# Antibody mutations against a bacterial DUF3253 domain-containing protein

The target is a DUF3253 domain-containing protein from bacteria: MDELLIETAMKAIRDYLRTRPDAADTVEGIHEWWITWPGEAEPLTITRAALERLEAGGELERRRIGKRELWRARREG

The starting antibody Fv has a heavy chain (HC) and a light chain (LC), each numbered sequentially: VH: QVQLVQSGAEVKKPGASVKVSCKAFGYTFIYGSIHWVRQAPGQGLEWVGWIYPETAYYRYAQKFQGRVTMTRDTSISTAYMELSRLRSDDTAVYYCARFRHTGGGYLDSWGQGTMVTVSS VL: DIQMTQSPSSVSASVGDRVTIACQASQYVSDVLNWYQQRPGKAPQLLIYKASSLYSGVPSRFSGSGSGTDFTLTINSLQPEDFATYYCQQLVDWSITFGGGTKLEIK

Modelled complex:
Amino acid sequence: MDELLIETAMKAIRDYLRTRPDAADTVEGIHEWWITWPGEAEPLTITRAALERLEAGGELERRRIGKRELWRARREG
Amino acid sequence: QVQLVQSGAEVKKPGASVKVSCKAFGYTFIYGSIHWVRQAPGQGLEWVGWIYPETAYYRYAQKFQGRVTMTRDTSISTAYMELSRLRSDDTAVYYCARFRHTGGGYLDSWGQGTMVTVSS
Amino acid sequence: DIQMTQSPSSVSASVGDRVTIACQASQYVSDVLNWYQQRPGKAPQLLIYKASSLYSGVPSRFSGSGSGTDFTLTINSLQPEDFATYYCQQLVDWSITFGGGTKLEIK
Repeated sequence: MDELLIETAMKAIRDYLRTRPDAADTVEGIHEWWITWPGEAEPLTITRAALERLEAGGELERRRIGKRELWRARREG
Repeated sequence: QVQLVQSGAEVKKPGASVKVSCKAFGYTFIYGSIHWVRQAPGQGLEWVGWIYPETAYYRYAQKFQGRVTMTRDTSISTAYMELSRLRSDDTAVYYCARFRHTGGGYLDSWGQGTMVTVSS
Repeated sequence: DIQMTQSPSSVSASVGDRVTIACQASQYVSDVLNWYQQRPGKAPQLLIYKASSLYSGVPSRFSGSGSGTDFTLTINSLQPEDFATYYCQQLVDWSITFGGGTKLEIK
């Protein structure tokens, strides 16, 4: 169950960034504004797990700006 | 059944602060964000900001930066909005509303509203 | 910055009439456009989400359409309880923006 939800969130994040490649936000902002769930919104931990997997796969990176942690598409190197 | 119950009307003088409460029933409070919307008499709806109760993360409309503070107490399923340095054009009904992600996002449950009157 | 323009600002109509209310964004927005009804002295209530989807419990005489920058709310066969103010609302750039409202009055 959680695996399917994480994959749904990962797809939503990829889709959002495809049309908005320079977007960046915190985990809460991404959870609130980037993801459209087919049903009820899931706990924040699902969105956090999705972001961590995308980072591990080289698609996203995170940057700390002050006390906030922002996620964005990884730039091609 | 989801219900949001707000604190009662307030009368304040310019320069004071007001703190409005919003108690949630019928859903898991920490997983649903709360948005605050105000409406001056005879005017339209104006978004003030939101809070995510699990983490207390907040974001405010730029107009209110520096004057609004949104907090919550998860033990009693209650969100708060405090507006400081009040002025007469802050006179409005203040609503809390629950945000739902289904269908791309909407505000499906609204509190009854709290009238805040700022007069000298 | 996205601005939502509603038209007309007010309209007078009779029970049984059909009314169409427009909402226009200043630039392209997604299909996440919602409509709310507010009766005098009451909190807003969700009618339509995602441009055209009817929220649970909303009568079928309400319908929404549109995409991009132009959206409409249509009320077929007006009832006495439909005399209220209607707001469109958009989710844009990590914020919520409301239209200015359309007041529907009994003629």

All structures and outcomes here are computed predictions, untested by experiment.

## Step 1: HC Trp50Val/His101Leu

In which direction does HC Trp50Val/His101Leu shift affinity for the target?

Downward; predicted affinity drops sharply. In the starting design, HC Trp50 in CDR-H2 rests against target Glu28, Glu32 and Trp33. HC His101 in CDR-H3 hydrogen-bonds to target Glu32 and the His31 backbone. The variant has no reliable pose. Lost aromatic surface and hydrogen bonds may both matter, but their effects cannot be separated. The starting design remains the parent sequence, the best so far and the basis for the next step.

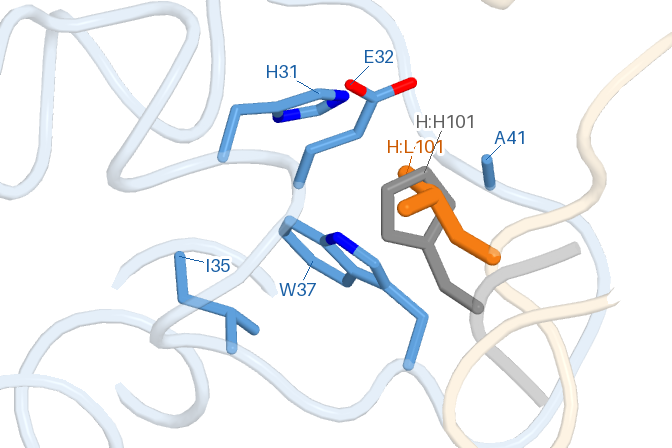
HC His101Leu is shown with the old side chain in gray, the new one in orange, and target residues including His31, Glu32 and Trp37 in blue. These views use one predicted model apiece and draw its polar contacts as dashes; some don't hold up in repeat predictions, and the text doesn't count them.

## Step 2: HC Ser33Ala

Does HC Ser33Ala tend to improve or spoil binding?

It badly spoils predicted binding. HC Ser33 in CDR-H1 hydrogen-bonds to Glu32 on a target helix, and the alanine variant cannot be placed with confidence. Since only a hydroxyl is removed, that bond is probably an important anchor.

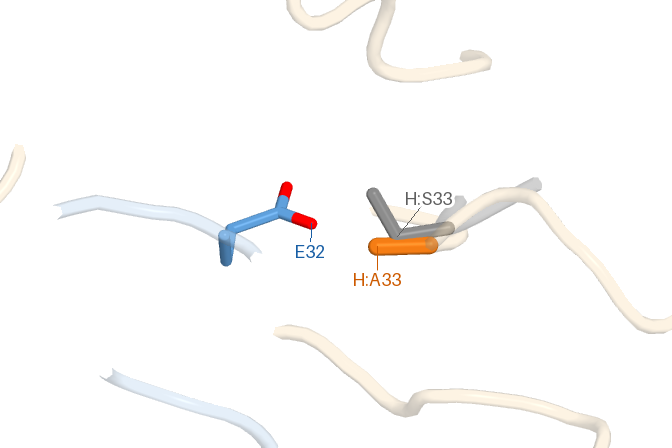
HC Ser33Ala appears beside target Glu32.

## Step 3: HC Tyr31Leu/Ser33Leu

Should HC Tyr31Leu/Ser33Leu bind worse than the parent sequence?

Yes, it is predicted to bind far worse. In the parent sequence, HC Tyr31 in CDR-H1 lies against target Pro43, and HC Ser33 bonds to target Glu32. No dependable pose emerges for the variant. Losing the serine hydroxyl could be enough, so the cost of replacing the tyrosine is unknown.

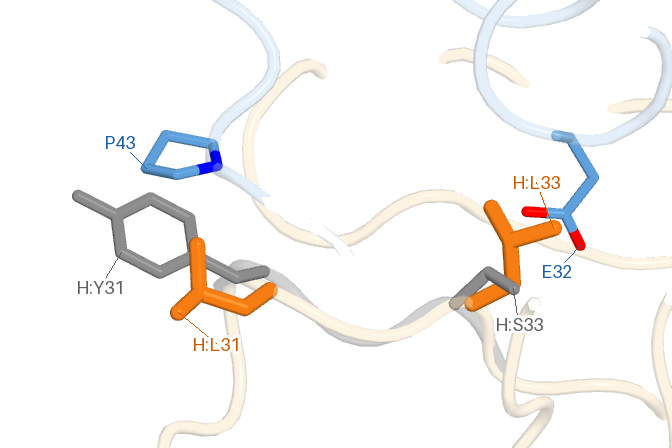
HC Tyr31Leu/Ser33Leu is laid onto the earlier design's pose, with target Glu32 and Pro43.

## Step 4: HC His101Pro

Which way does HC His101Pro move affinity?

Upward; predicted affinity rises, and this becomes the parent sequence. Proline gives up histidine's hydrogen bonds to target His31 and Glu32, stays against Glu32 and Trp37, and forms a backbone-to-backbone hydrogen bond with Trp37. HC Thr102 also bonds to that backbone, and LC Asp93 gains a salt bridge with target Arg20.

Meanwhile, HC His35 loses its bond to target Glu32, and HC Phe99 its contact with target Trp33. Proline's rigid ring may outweigh these losses by shaping CDR-H3 to fit the target loop.

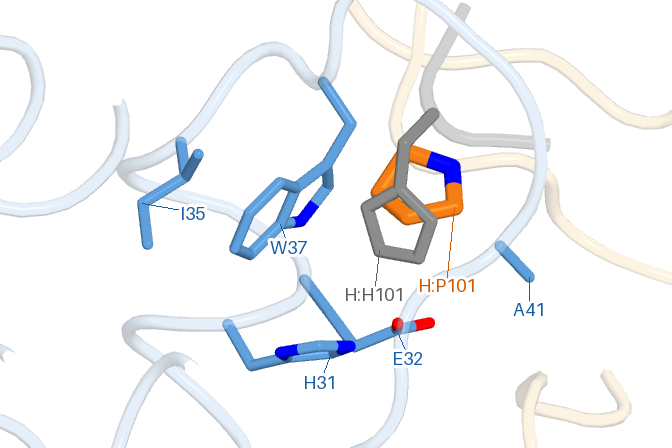
HC His101Pro is shown among target His31, Glu32, Trp37 and Ala41.

## Step 5: HC Pro101Ala

Is HC Pro101Ala likely to help or harm binding?

It harms predicted binding, so proline stays. Alanine keeps the backbone bond and packing with target Trp37 but loses contact with target Glu32. The salt bridge to target Arg20 also goes, although HC His35 regains its bond. The backbone bond alone apparently does not explain proline's advantage.

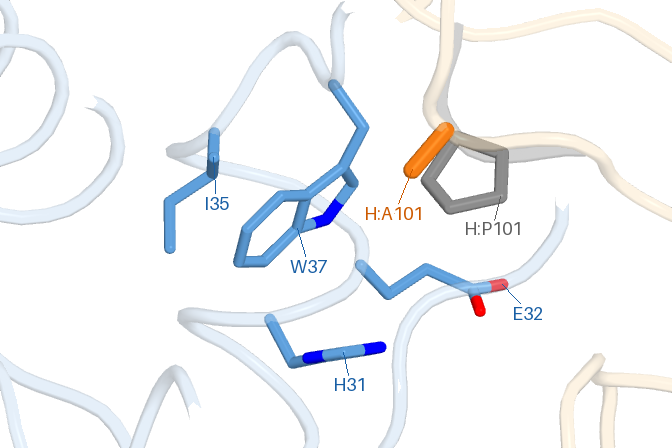
HC Pro101Ala appears with target His31, Glu32, Ile35 and Trp37.

## Step 6: HC Pro101Tyr/Gly103Leu

Would you expect HC Pro101Tyr/Gly103Leu to bind less well than the parent sequence?

Yes, modelled binding is weaker. HC Tyr101 hydrogen-bonds to target Glu32 and touches target His31, Trp37 and Ala41. HC Leu103 bonds to the backbone of target Trp37, a residue the glycine only grazes. However, HC positions 101 and 102 both lose their bonds to that backbone. The loop may fit less well, though neither mutation can be singled out.

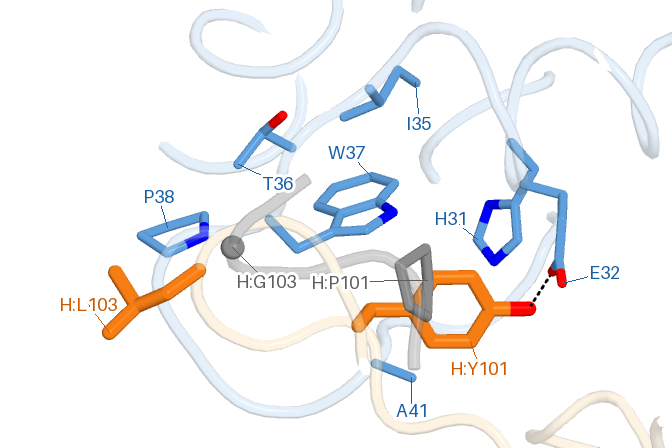
HC Pro101Tyr/Gly103Leu is shown with target residues including Glu32, Thr36 and Trp37.

## Step 7: LC Leu91Asn/Val92Tyr

In which direction does LC Leu91Asn/Val92Tyr shift affinity?

Upward; computed affinity rises, and both CDR-L3 mutations join the parent sequence. LC Asn91 touches target Trp33, as leucine does. LC Val92 has no stable target contact, whereas tyrosine lies against target Arg20 and hydrogen-bonds to it through both side chain and backbone.

LC Asp93 loses its salt bridge, but HC His35 bonds to target Glu32 again and the HC Tyr58 backbone bonds to target Arg68. The tyrosine contacts are a plausible contributor, but the gain belongs to the pair.

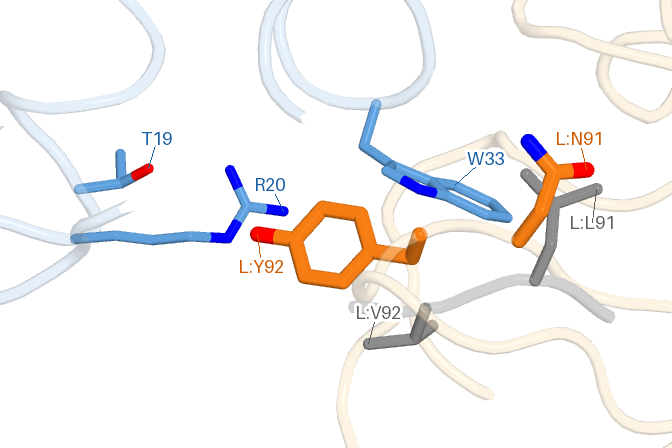
LC Leu91Asn/Val92Tyr appears with target Thr19, Arg20 and Trp33.

## Step 8: LC Trp94Leu

Does LC Trp94Leu tend to strengthen or weaken binding?

It seems to do neither; predicted binding is about the same, and the parent sequence stands. Both side chains at this CDR-L3 position contact target Trp33, suggesting that the large indole ring offers no special advantage.

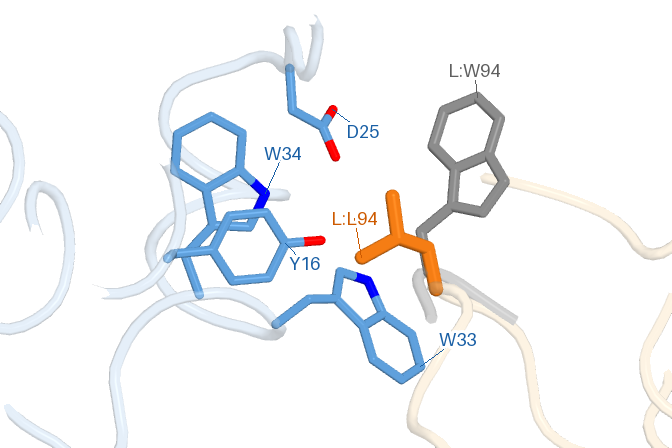
LC Trp94Leu is shown with target Tyr16, Asp25, Trp33 and Trp34.

## Step 9: HC Trp50Lys

Should HC Trp50Lys bind worse than the parent sequence?

Yes, far worse in the prediction. Tryptophan covers target Glu28, Gly29, Glu32 and Trp33, and lysine trades this for a salt bridge with Glu32. HC His35 also loses its bond to that glutamate. A charge pair seems a poor substitute for broad aromatic packing against the helix.

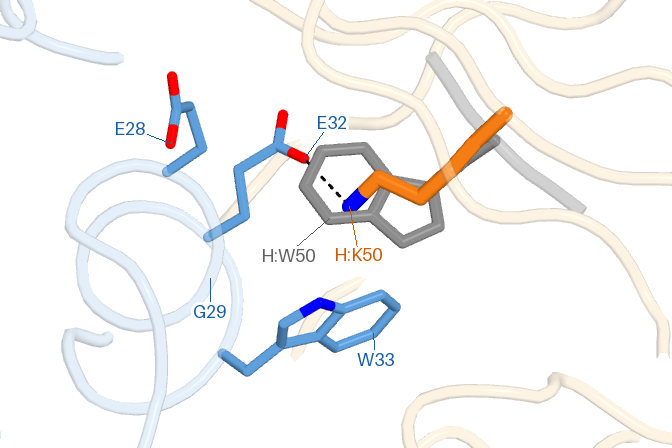
HC Trp50Lys appears with target Glu28, Gly29, Glu32 and Trp33.

## Step 10: HC Thr55Lys

Which way does affinity go with HC Thr55Lys?

Downward; predicted affinity falls steeply. HC Thr55 in CDR-H2 touches and hydrogen-bonds to target Glu28, while the variant's placement is uncertain. Lysine complements the glutamate's charge but may be too long for a site that suits a short hydroxyl side chain.

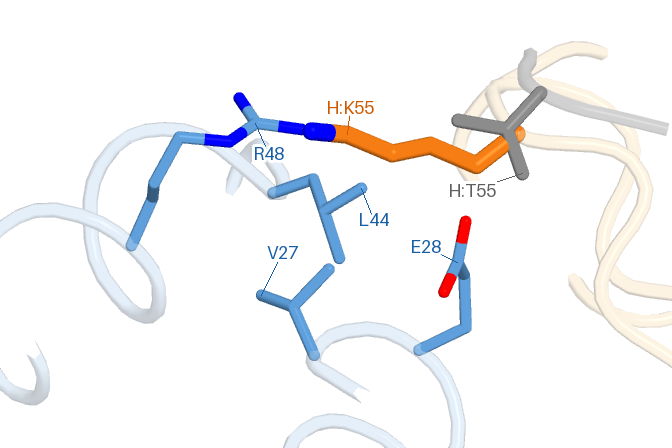
HC Thr55Lys is laid onto the earlier design's pose, with target Val27, Glu28, Leu44 and Arg48.

## Step 11: HC Pro101Lys

Does HC Pro101Lys improve or spoil binding?

It is expected to spoil it. Lysine keeps the contacts with target Glu32 and Trp37, including the backbone bond, but loses the one proline now makes with target Ala41. As with alanine, the cost may lie in a more flexible loop.

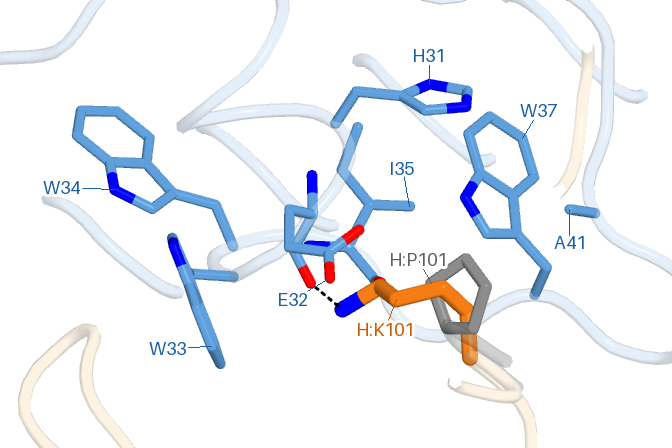
HC Pro101Lys is shown with target residues including Glu32, Trp37 and Ala41.

## Step 12: HC Glu54Leu

Is HC Glu54Leu likely to bind less well than the parent sequence?

Yes, predicted binding is far weaker. HC Glu54 in CDR-H2 only brushes target Leu44, yet the leucine variant has no trustworthy pose. The contacts do not explain this result.

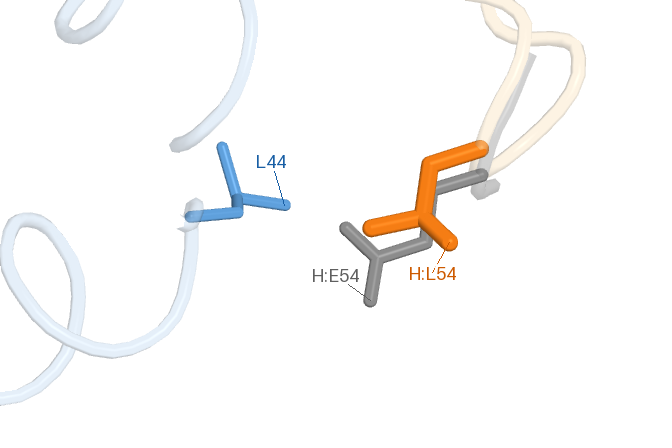
HC Glu54Leu appears beside target Leu44.

## Step 13: LC Trp94Gln

In which direction does LC Trp94Gln move affinity?

Upward; predicted affinity rises greatly, and the mutation enters the parent sequence. Glutamine keeps the contact with target Trp33 and adds a hydrogen bond to target Tyr16, although LC Tyr92 loses its side-chain bond to target Arg20. A polar amide may suit this spot better than hydrophobic tryptophan or leucine.

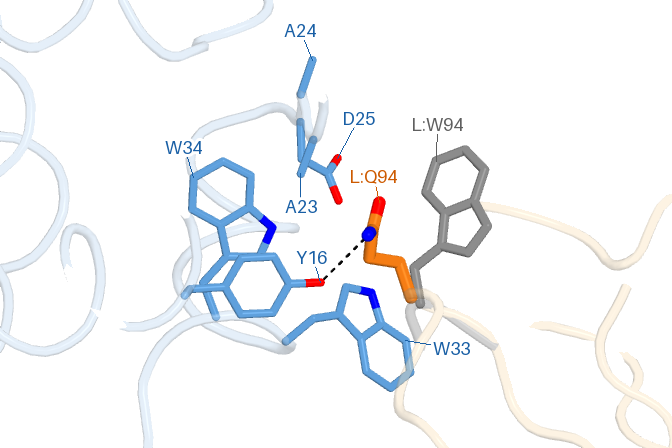
LC Trp94Gln is shown with target residues including Tyr16, Asp25 and Trp33.

## Step 14: HC Trp50Met/Tyr52Val

Does HC Trp50Met/Tyr52Val tend to help or harm binding?

It severely harms modelled binding. Of tryptophan's contacts along the target helix, HC Met50 keeps only Glu32. HC Val52 still touches target Glu28 but loses tyrosine's reach to target His31 and Leu44. HC Tyr57 also stops packing against target Arg68. Together, the smaller side chains probably cover too little surface.

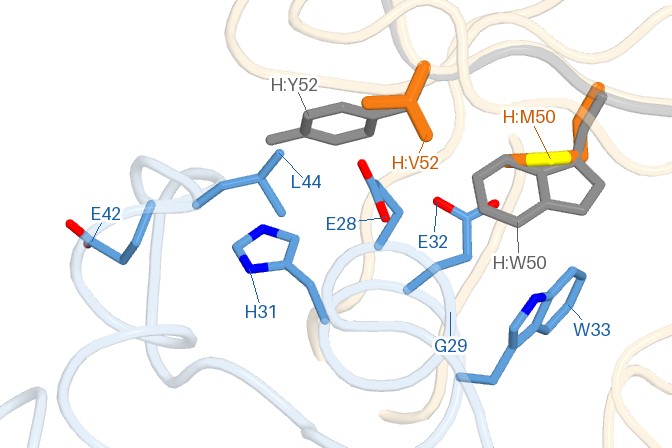
HC Trp50Met/Tyr52Val appears with target residues including Glu28, His31, Glu32, Trp33 and Leu44.

## Step 15: HC Gly32Tyr

Should HC Gly32Tyr bind worse than the parent sequence?

No, predicted binding is about the same, and glycine stays. HC Gly32 in CDR-H1 makes no lasting target contact. Tyrosine hydrogen-bonds to target Glu40 and the Ala41 backbone, and rests against that alanine. The cost of stripping water from these polar groups may cancel the benefit.

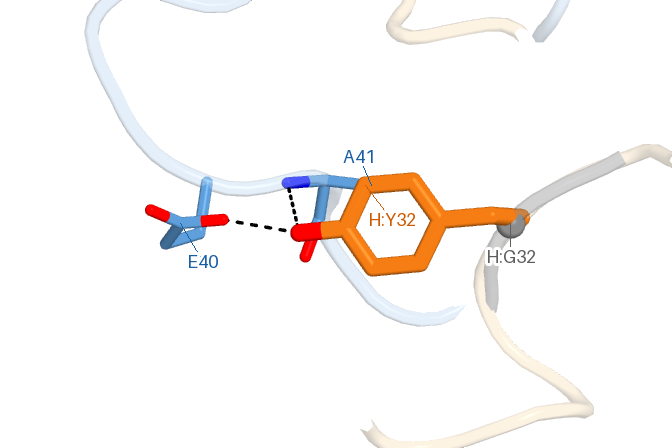
HC Gly32Tyr is shown with target Glu40 and Ala41.

## Step 16: LC Gln94Gly

Which way does LC Gln94Gly shift affinity?

Neither way; predicted affinity is roughly unchanged, and glutamine stays. Glycine loses the bond to target Tyr16 and the packing against target Trp33, but its backbone hydrogen-bonds to that tryptophan. The Tyr16 bond thus looks replaceable, and glutamine's earlier gain may owe more to removing hydrophobic bulk.

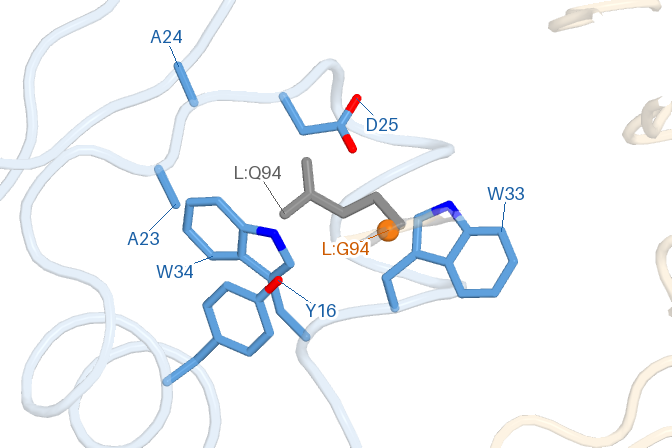
LC Gln94Gly appears with target residues including Tyr16, Asp25 and Trp33.

## Step 17: HC Phe99Leu/Pro101Glu

Is HC Phe99Leu/Pro101Glu likely to improve or spoil binding?

It greatly spoils predicted binding, so the parent sequence stands. HC Phe99 in CDR-H3 lies against target Glu32 and Trp33, whereas leucine scarcely reaches Glu32. HC Glu101 contacts target Thr36 and Pro38 in place of proline's partners and lacks the backbone bond to target Trp37. HC Arg98 gains a salt bridge with target Glu40, but the combined loss of aromatic packing and loop shape probably outweighs it.

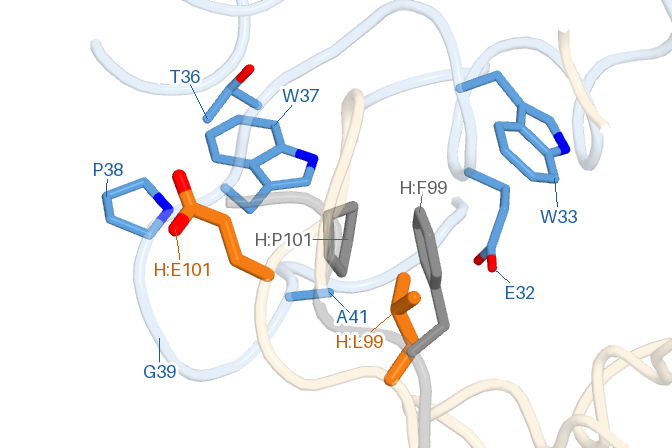
HC Phe99Leu/Pro101Glu is shown with target residues including Glu32, Trp33, Thr36, Trp37 and Pro38.

## HC His101Pro with LC Leu91Asn/Val92Tyr/Trp94Gln

The best design overall carries these mutations and is predicted to bind far better than the start, with a confidently modelled interface: VH: QVQLVQSGAEVKKPGASVKVSCKAFGYTFIYGSIHWVRQAPGQGLEWVGWIYPETAYYRYAQKFQGRVTMTRDTSISTAYMELSRLRSDDTAVYYCARFRPTGGGYLDSWGQGTMVTVSS VL: DIQMTQSPSSVSASVGDRVTIACQASQYVSDVLNWYQQRPGKAPQLLIYKASSLYSGVPSRFSGSGSGTDFTLTINSLQPEDFATYYCQQNYDQSITFGGGTKLEIK

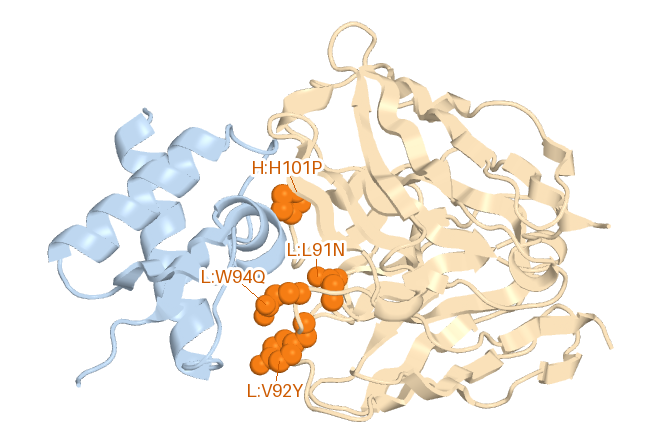
The whole final complex shows the target in pale blue, the binder in pale orange, and side chains that differ from the start as orange spheres.

## What this target wants from a binder

The predictions favor aromatic cover and compact hydrogen-bond donors around the target's helical Glu28, Glu32 and Trp33. HC Trp50, Tyr52 and Phe99 supply the cover, though only Trp50 is tested alone. HC Ser33, His35 and Thr55 supply the donors. HC Arg59 and Arg100, neither varied here, form salt bridges with target Asp25 and Glu40.

Beside target Trp37, the predictions favor proline at HC 101, probably for its rigidity. They also favor LC Asn91 and Tyr92 together against target Trp33 and Arg20, and glutamine or glycine over a bulky hydrophobic residue at LC 94.

They argue against removing the HC Ser33 hydroxyl, putting lysine at HC 50 or 55 despite the nearby target glutamates, and replacing HC Glu54 with leucine. Extra contacts alone, such as those of tyrosine at HC 32, do not ensure stronger predicted binding.